User: What surface of heat shock protein 15 from Alphaproteobacteria does this nanobody cover?
The target, possibly one domain of the protein: MQDSASQSSRPDNQHVDGQRLDKWIWCARLVKTRTLATSLVEAGKIRINGERVRKASRRVRPGDVLTGAHGGRLWVVRVIDSAERRVPPSAVAGLYENLTPGSITERIRS
The starting nanobody: QVQLVETGGGLVQPGGSLRLSCTASGFTFSNYYVTWYRQAPGKQRELVAVIGPNPSQTNYTDSVRGRFTISRDNTKNMVYLQMNSLKPEDTAVYYCNVILYDSWGQGTQVTVSS

The two are predicted to dock like this:
């Protein structure tokens, strides 16, 4: 049953305290680079459950809803899981539920 | 000063319905994304529904999908949350919020109990 790839890659995904906000949004492909993710958080462009956050190391946990607003782009996502590395685009659905209204993905959910 | 006001909460039996209203004084919010959140005692605030400037742009958290409907009337500068088939787990203070603003109203209490 135990696949070697999943066994070797998964121990670090079980963070008791949640994952850093900047790393999480970069891993989830919501921003292009880790440096940009840190900058956006520190500039107050990211909210957790509606609360503006400026601490890039703030922990996010499953069930948290994140909102990002930058450059006219808005996204709203609910955290499902975390990853230690930036995932390919096909894997983002394992990390968050997309709640962005009026997006292509918003229409799929309703 | 931007002031958000939530109304329409109350006490209702399971299976009942309520309609919440959100208005803003001091600006017209028709071009903005508006979100309903709720917070039960001892819990973190959670998203319920979101609506964009185009009223057809909506989304919901899974726990309310099919039971709650977010809507807006831009001629009245109002956003609504129609809540049907209410359950005890929907008991919370409900808040509306404009995504780009930090201001929060006092919220409106919804209590569902049998």
């Amino acid at each position: 049953m135990q696949d070697s790839a999943s066994q070797s890659s998964r121990p670090d995904n079980q963070h008791v305290d949640g994952q850093r906000l900047d790393k999480w949004i970069w891993c989830a492909r919501l921003v292009k680079t880790r440096t940009l993710a840190t900058s956006l958080v520190e500039a107050g462009k990211i909210r957790i459950n509606g609360e503006r956050v400026r601490k890039a190391s703030r922990r996010v946990r499953p069930g948290d809803v994140l909102t990002g607003a930058h450059g006219g782009r808005l996204w709203v996502v609910r955290v499902i899981d975390s990853a230690e590395r930036r995932v390919p685009p096909s894997a983002v659905a394992g990390l968050y539920e997309n709640l962005t209204p009026g997006s292509i993905t918003e229409r799929i959910r309703s | 000063q931007v002031q958000l006001v939530e109304t329409g909460g109350g006490l209702v039996q399971p299976g009942g319905s309520l309609r919440l209203s959100c208005t803003a004084s001091g600006f017209t919010f028709s071009n903005y994304y508006v979100t309903w959140y709720r917070q039960a005692p001892g819990k973190q605030r959670e998203l319920v529904a979101v609506i964009g400037p185009n009223p057809s742009q909506t989304n919901y958290t899974d726990s309310v999908r099919g039971r709650f409907t977010i809507s807006r009337d831009n001629t009245k500068n109002m956003v609504y949350l129609q809540m049907n088939s209410l359950k005890p787990e929907d008991t919370a203070v409900y808040y509306c919020n404009v995504i780009l603003y930090d201001s929060w109203g006092q919220g409106t209490q919804v209590t569902v109990s049998s």

Model: It lies across strands bearing the target's V65, T67 and L74, a loop with R47 and R52, and another running from L99 to G102. All structures and binding effects here are computed, and none is measured. Numbering is sequential along each chain, with no antibody scheme.

User: What does the mutant P53→T/Y101→H do?

Model: The binder's P53, in CDR2, has no lasting contact, while its Y101, in CDR3, grazes the target's R47. The mutant ranks higher than the start and becomes the running best. T53 also stays clear, but the backbone of H101 hydrogen-bonds to R47. That bond may help, though neither replacement can be credited alone.

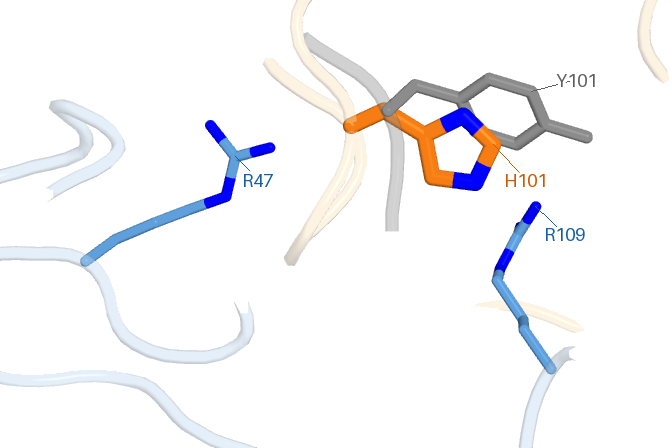
Y101→H near the target's R47 and R109, with the old side chain gray, the new one orange and target residues blue. Dashes in these pictures mark polar contacts in a single prediction; the discussion ignores those that don't recur across predictions.

User: And H101→I?

Model: The binder's H101 meets the target's R47 through its backbone. With isoleucine, the modelled interface deteriorates, so histidine stays. The bond survives, but the pose shifts: the binder's L100 loses the target's R47 and A69, while its I99 gains a backbone bond to R47. A branched side chain may reposition the loop.

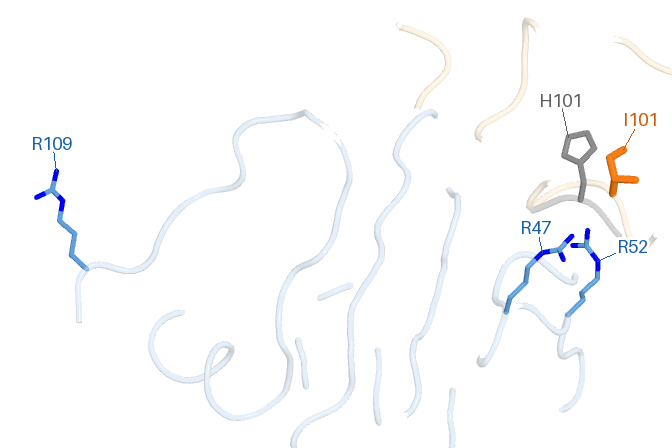
H101→I with the target's R47, R52 and R109.

User: How about Y33→H/I99→M?

Model: The binder's Y33, in CDR1, rests against the target's L74 and P101, and its I99, in CDR3, against T67 and L74. This mutant scores far below the running best. Both new residues keep those partners, and methionine also reaches the target's V76. However, the binder's L100 loses the target's R47 and A69, and its Y37 loses a hydrogen bond to the target's G50. Changing shapes around L74 may unsettle the wider fit.

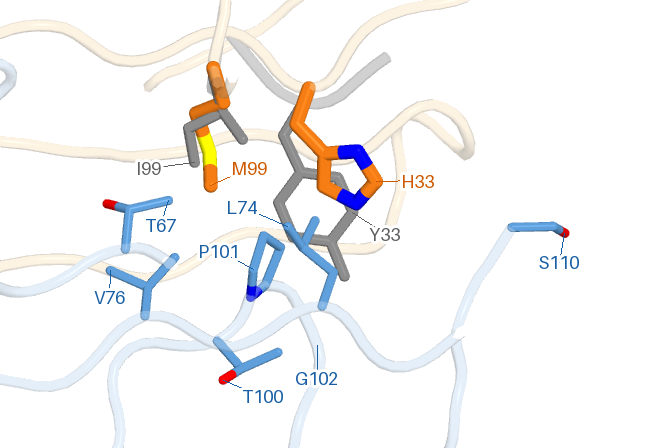
Y33→H/I99→M among the target's T67, L74, V76 and P101.

User: What happens with G52→Y?

Model: The binder's G52, in CDR2, only brushes the target's P101. The mutant is predicted to bind much more weakly. No reliable placement emerges, so its contacts are unknown. There is probably too little room for an aromatic ring.

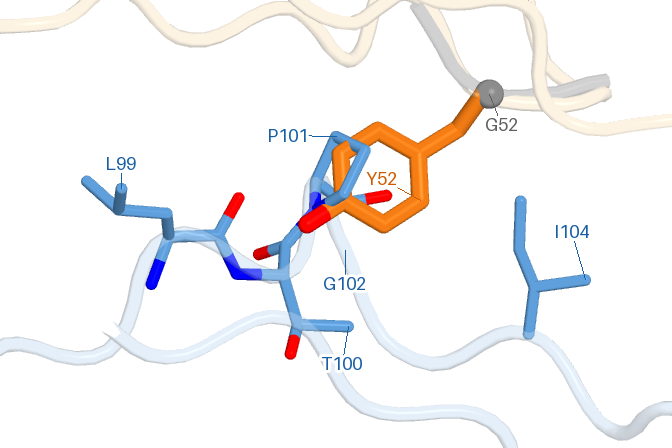
G52→Y laid onto the earlier design's pose, by the target's L99, T100, P101 and G102.

User: What about N31→D?

Model: The binder's N31, in CDR1, makes no consistent contact. The mutant ranks about level with the running best and is not kept. Aspartate finds no partner either, which likely explains why the added charge matters little.

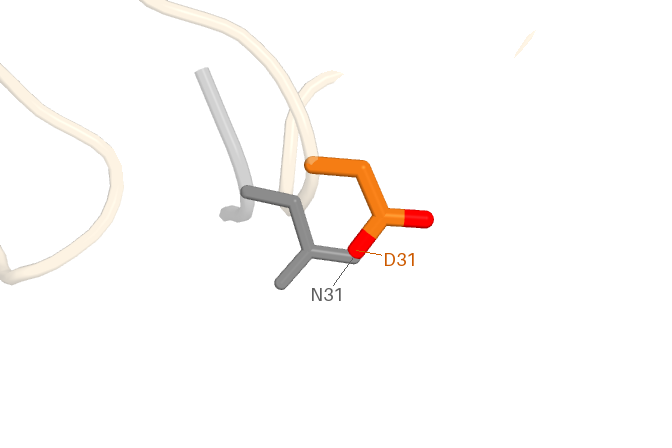
N31→D, with no target residue near enough to draw.

User: And H101→E?

Model: Here the binder again gives up the histidine whose backbone bonds to the target's R47. The mutant ranks lower. Glutamate keeps that bond but forms no salt bridge. The binder's L100 gains a backbone bond to the target's R52, while its Y37 loses the bond to the target's G50. Being near arginines is apparently not enough for an acid to help.

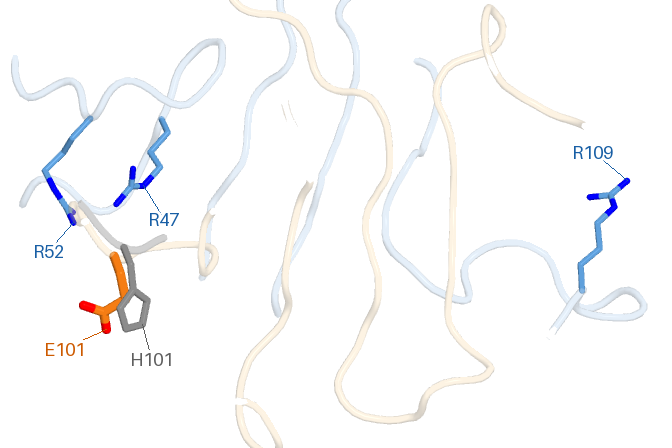
H101→E beside the target's R47, R52 and R109.

User: How does Y33→D/Q57→G fare?

Model: The binder's Y33 covers the target's L74 and P101, and its Q57, in CDR2, lies along P101 and G102. The modelled interface deteriorates sharply, and the nanobody cannot be placed with confidence. Removing two side chains from around the proline, while bringing a charge to a nonpolar patch, plausibly explains it.

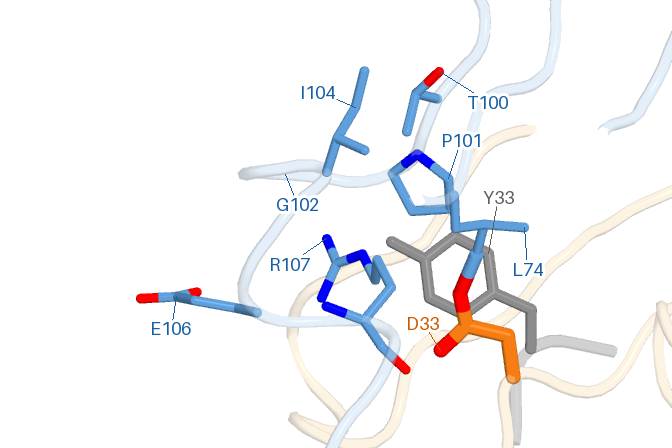
Y33→D near the target's L74, T100 and P101.

User: And I99→D/D102→G?

Model: The binder's I99 contacts the target's T67 and L74, and its D102, also in CDR3, forms salt bridges with R47 and R52. The pair ranks far lower, with no trustworthy pose. Aspartate is a poor partner for leucine, and glycine cannot pair with arginines, so either replacement could be responsible.

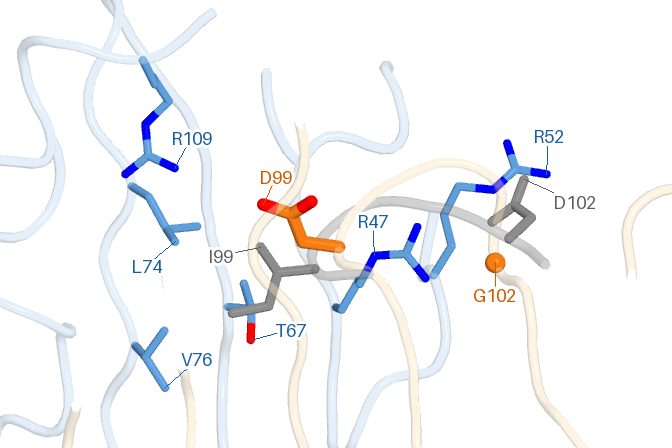
I99→D/D102→G with the target's R47, R52, T67 and L74.

User: What does T58→Y do?

Model: The binder's T58, in CDR2, skims the target's P101. The mutant is predicted to bind more tightly and becomes the running best. Tyrosine touches the proline just as lightly, so the contacts do not explain the gain.

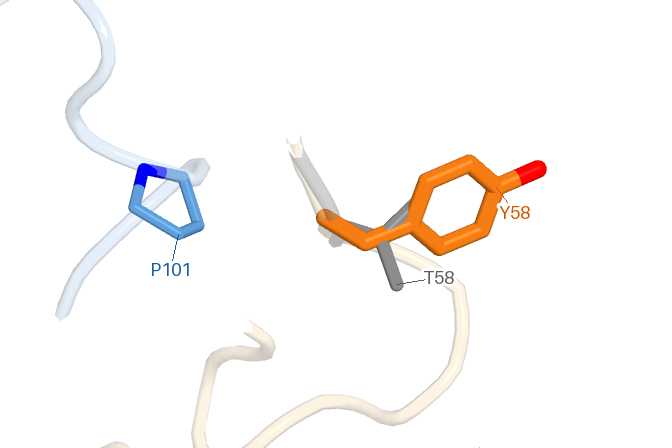
T58→Y by the target's P101.

User: How about Y33→W/L100→Y?

Model: The binder's Y33 sits on the target's L74 and P101. Its L100, in CDR3, lies against T67, G68 and A69 and makes a backbone bond to R47. The mutant falls far below the running best in rank. Tryptophan adds contacts with the target's W75, V76 and T100. The new tyrosine touches A69 and L74, its backbone bond moves to R52, and the binder's I99 loses L74. The larger rings may crowd out isoleucine: touching more residues need not mean fitting better.

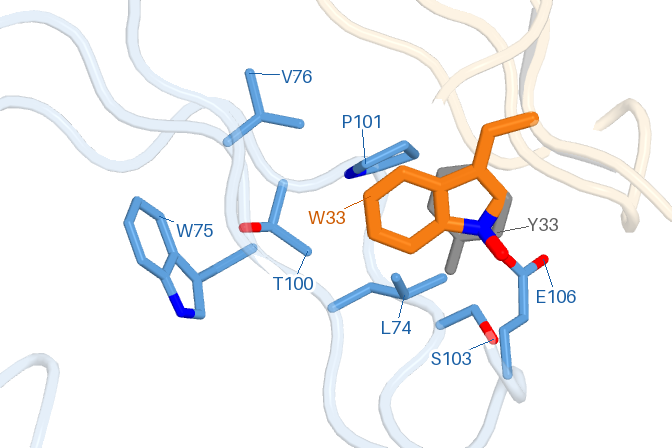
Y33→W among the target's L74, W75, V76, T100 and P101.

User: And Y33→F/I99→R?

Model: Both binder residues lean on the target's L74, with Y33 also on P101 and I99 on T67. Binding is predicted to be much weaker, and no dependable pose appears. Phenylalanine removes only a hydroxyl, whereas arginine brings a long, charged chain to a largely nonpolar spot. Arginine is the likelier cause, but the two are not separated.

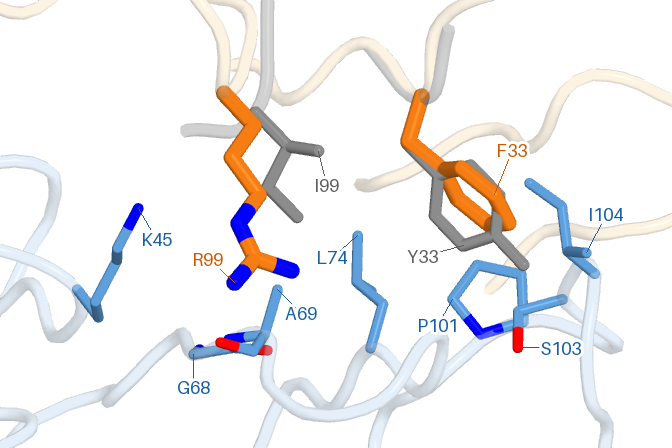
Y33→F/I99→R laid onto the earlier design's pose, near the target's K45, A69, L74 and P101.

User: What about Q57→G/H101→F?

Model: The binder's Q57 lies against the target's P101 and G102, and its H101 makes the backbone bond to R47. This mutant scores below the running best. Glycine retains only faint contact with that loop, which may account for some loss. Phenylalanine keeps the bond, as isoleucine and glutamate do, so that bond alone cannot explain histidine's standing.

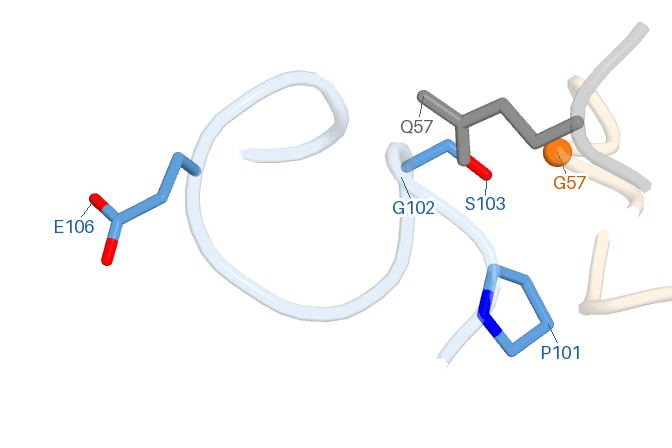
Q57→G beside the target's P101 and G102.

User: And Q57→K/Y58→T?

Model: The binder's Q57 contacts the target's P101 and G102, while its Y58 just reaches P101. The modelled interface deteriorates. Lysine keeps glutamine's partners and threonine still grazes the proline, but the binder's N59 loses its hydrogen bond to the backbone of the target's L99. Restoring threonine undoes an earlier gain, so lysine may not be at fault.

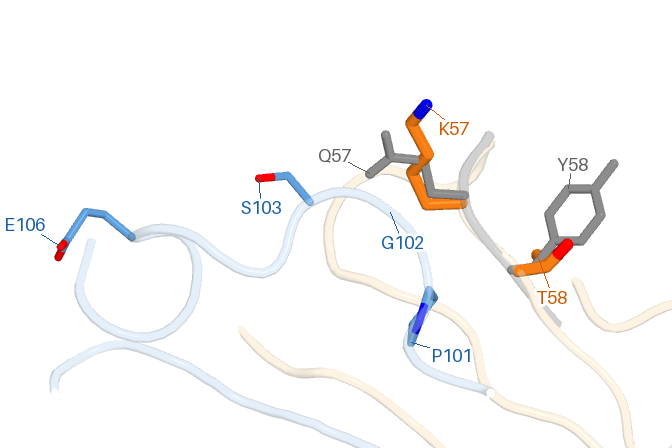
Q57→K/Y58→T along the target's P101, G102 and S103.

User: How does V50→G/Y58→W turn out?

Model: The binder's V50, in CDR2, presses against the target's P101, which its Y58 touches lightly. The mutant ranks far lower. Glycine hardly reaches the proline, and tryptophan only brushes the target's G102. The binder's Q57 also loses P101, and its Y37 loses the bond to the target's G50. Removing valine probably leaves a gap by the proline, though tryptophan may contribute.

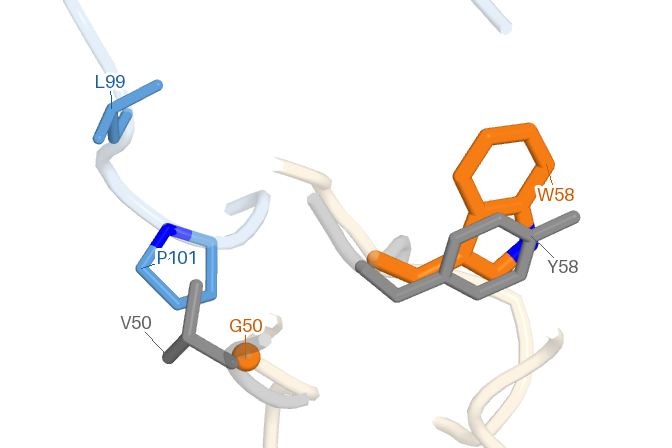
V50→G/Y58→W near the target's L99 and P101.

User: What does D102→L do?

Model: The binder's D102 pairs with the target's R47 and R52. With leucine, the design scores far below the running best. Both salt bridges vanish and leucine finds no stable partner. The binder's Y37 and N59 lose hydrogen bonds too, despite new contacts from its Q44 and I99. This lone replacement suggests that the charge pairing anchors the interface.

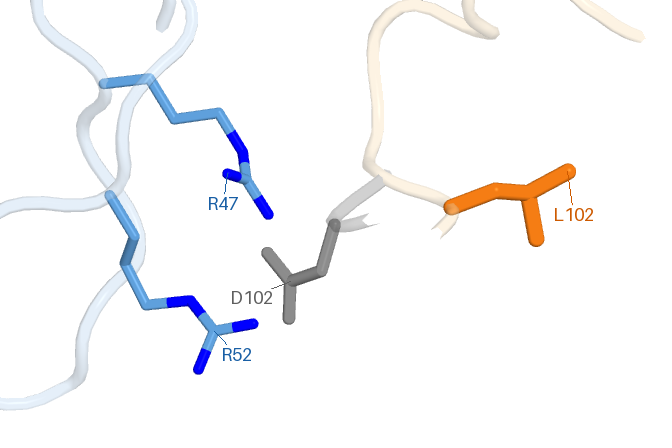
D102→L facing the target's R47 and R52.

User: And V34→M/G52→A?

Model: The binder's V34, in CDR1, has no regular contact, and its G52 skims the target's P101. The modelled interface improves, making this the running best. Methionine stays off the target and alanine still only grazes the proline, so the contacts offer no explanation. Methionine might fill the nanobody's core better, or alanine might steady CDR2 while fitting where tyrosine seemingly cannot.

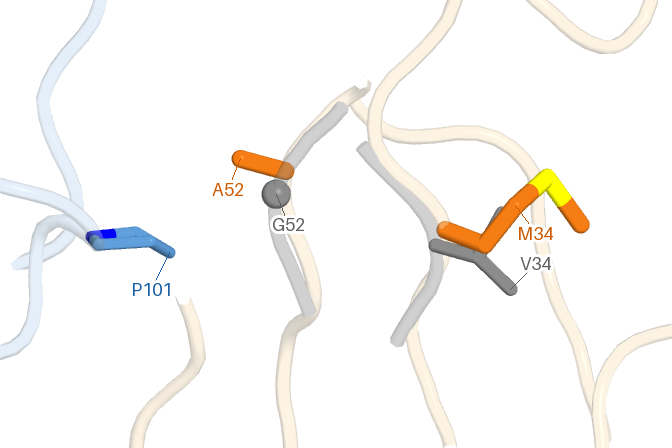
V34→M/G52→A with the target's P101.

User: Which design is best overall?

Model: That one, which ranks far higher than the start and has a confidently predicted interface. It carries V34→M/G52→A/P53→T/T58→Y/Y101→H.
Its sequence: QVQLVETGGGLVQPGGSLRLSCTASGFTFSNYYMTWYRQAPGKQRELVAVIATNPSQYNYTDSVRGRFTISRDNTKNMVYLQMNSLKPEDTAVYYCNVILHDSWGQGTQVTVSS

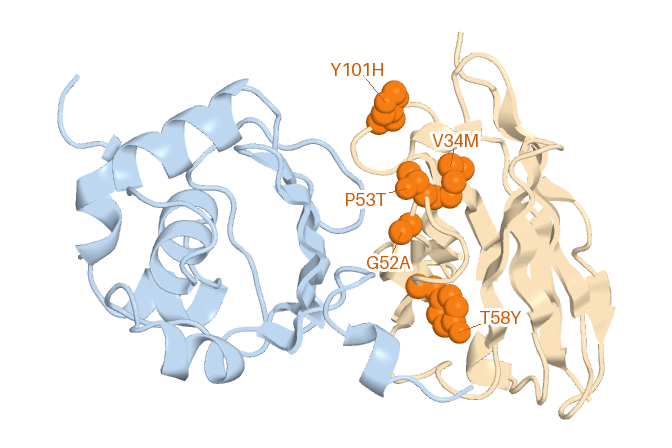
The final complex, with the target pale blue, the binder pale orange and side chains that differ from the start as orange spheres.

User: So what does this target want from a binder?

Model: The predictions favor an acid at binder position 102, facing the target's R47 and R52. They also favor close, uncharged contact around the target's T67, A69, L74 and P101, supplied by the binder's Y33, V50, Q57, I99 and L100. Replacements at those five positions all come in pairs, so their individual weights are uncertain.

The binder's framework contributes too, though no mutant tests it. Its Y37 and W104 meet the target's G50, its L47 covers V65, and its D62 and R65 pair with the target's R78 and E97.

At the binder's edges, the predictions prefer histidine at 101, tyrosine at 58 and a small residue at 52. They disfavor losing the acid at 102, bulk at 52, and combinations that put charge at 33 or 99, enlarge 33 and 100, or strip side chains from around the target's P101. The gains all come from positions with little or no side-chain contact, while the central contacts stay in place.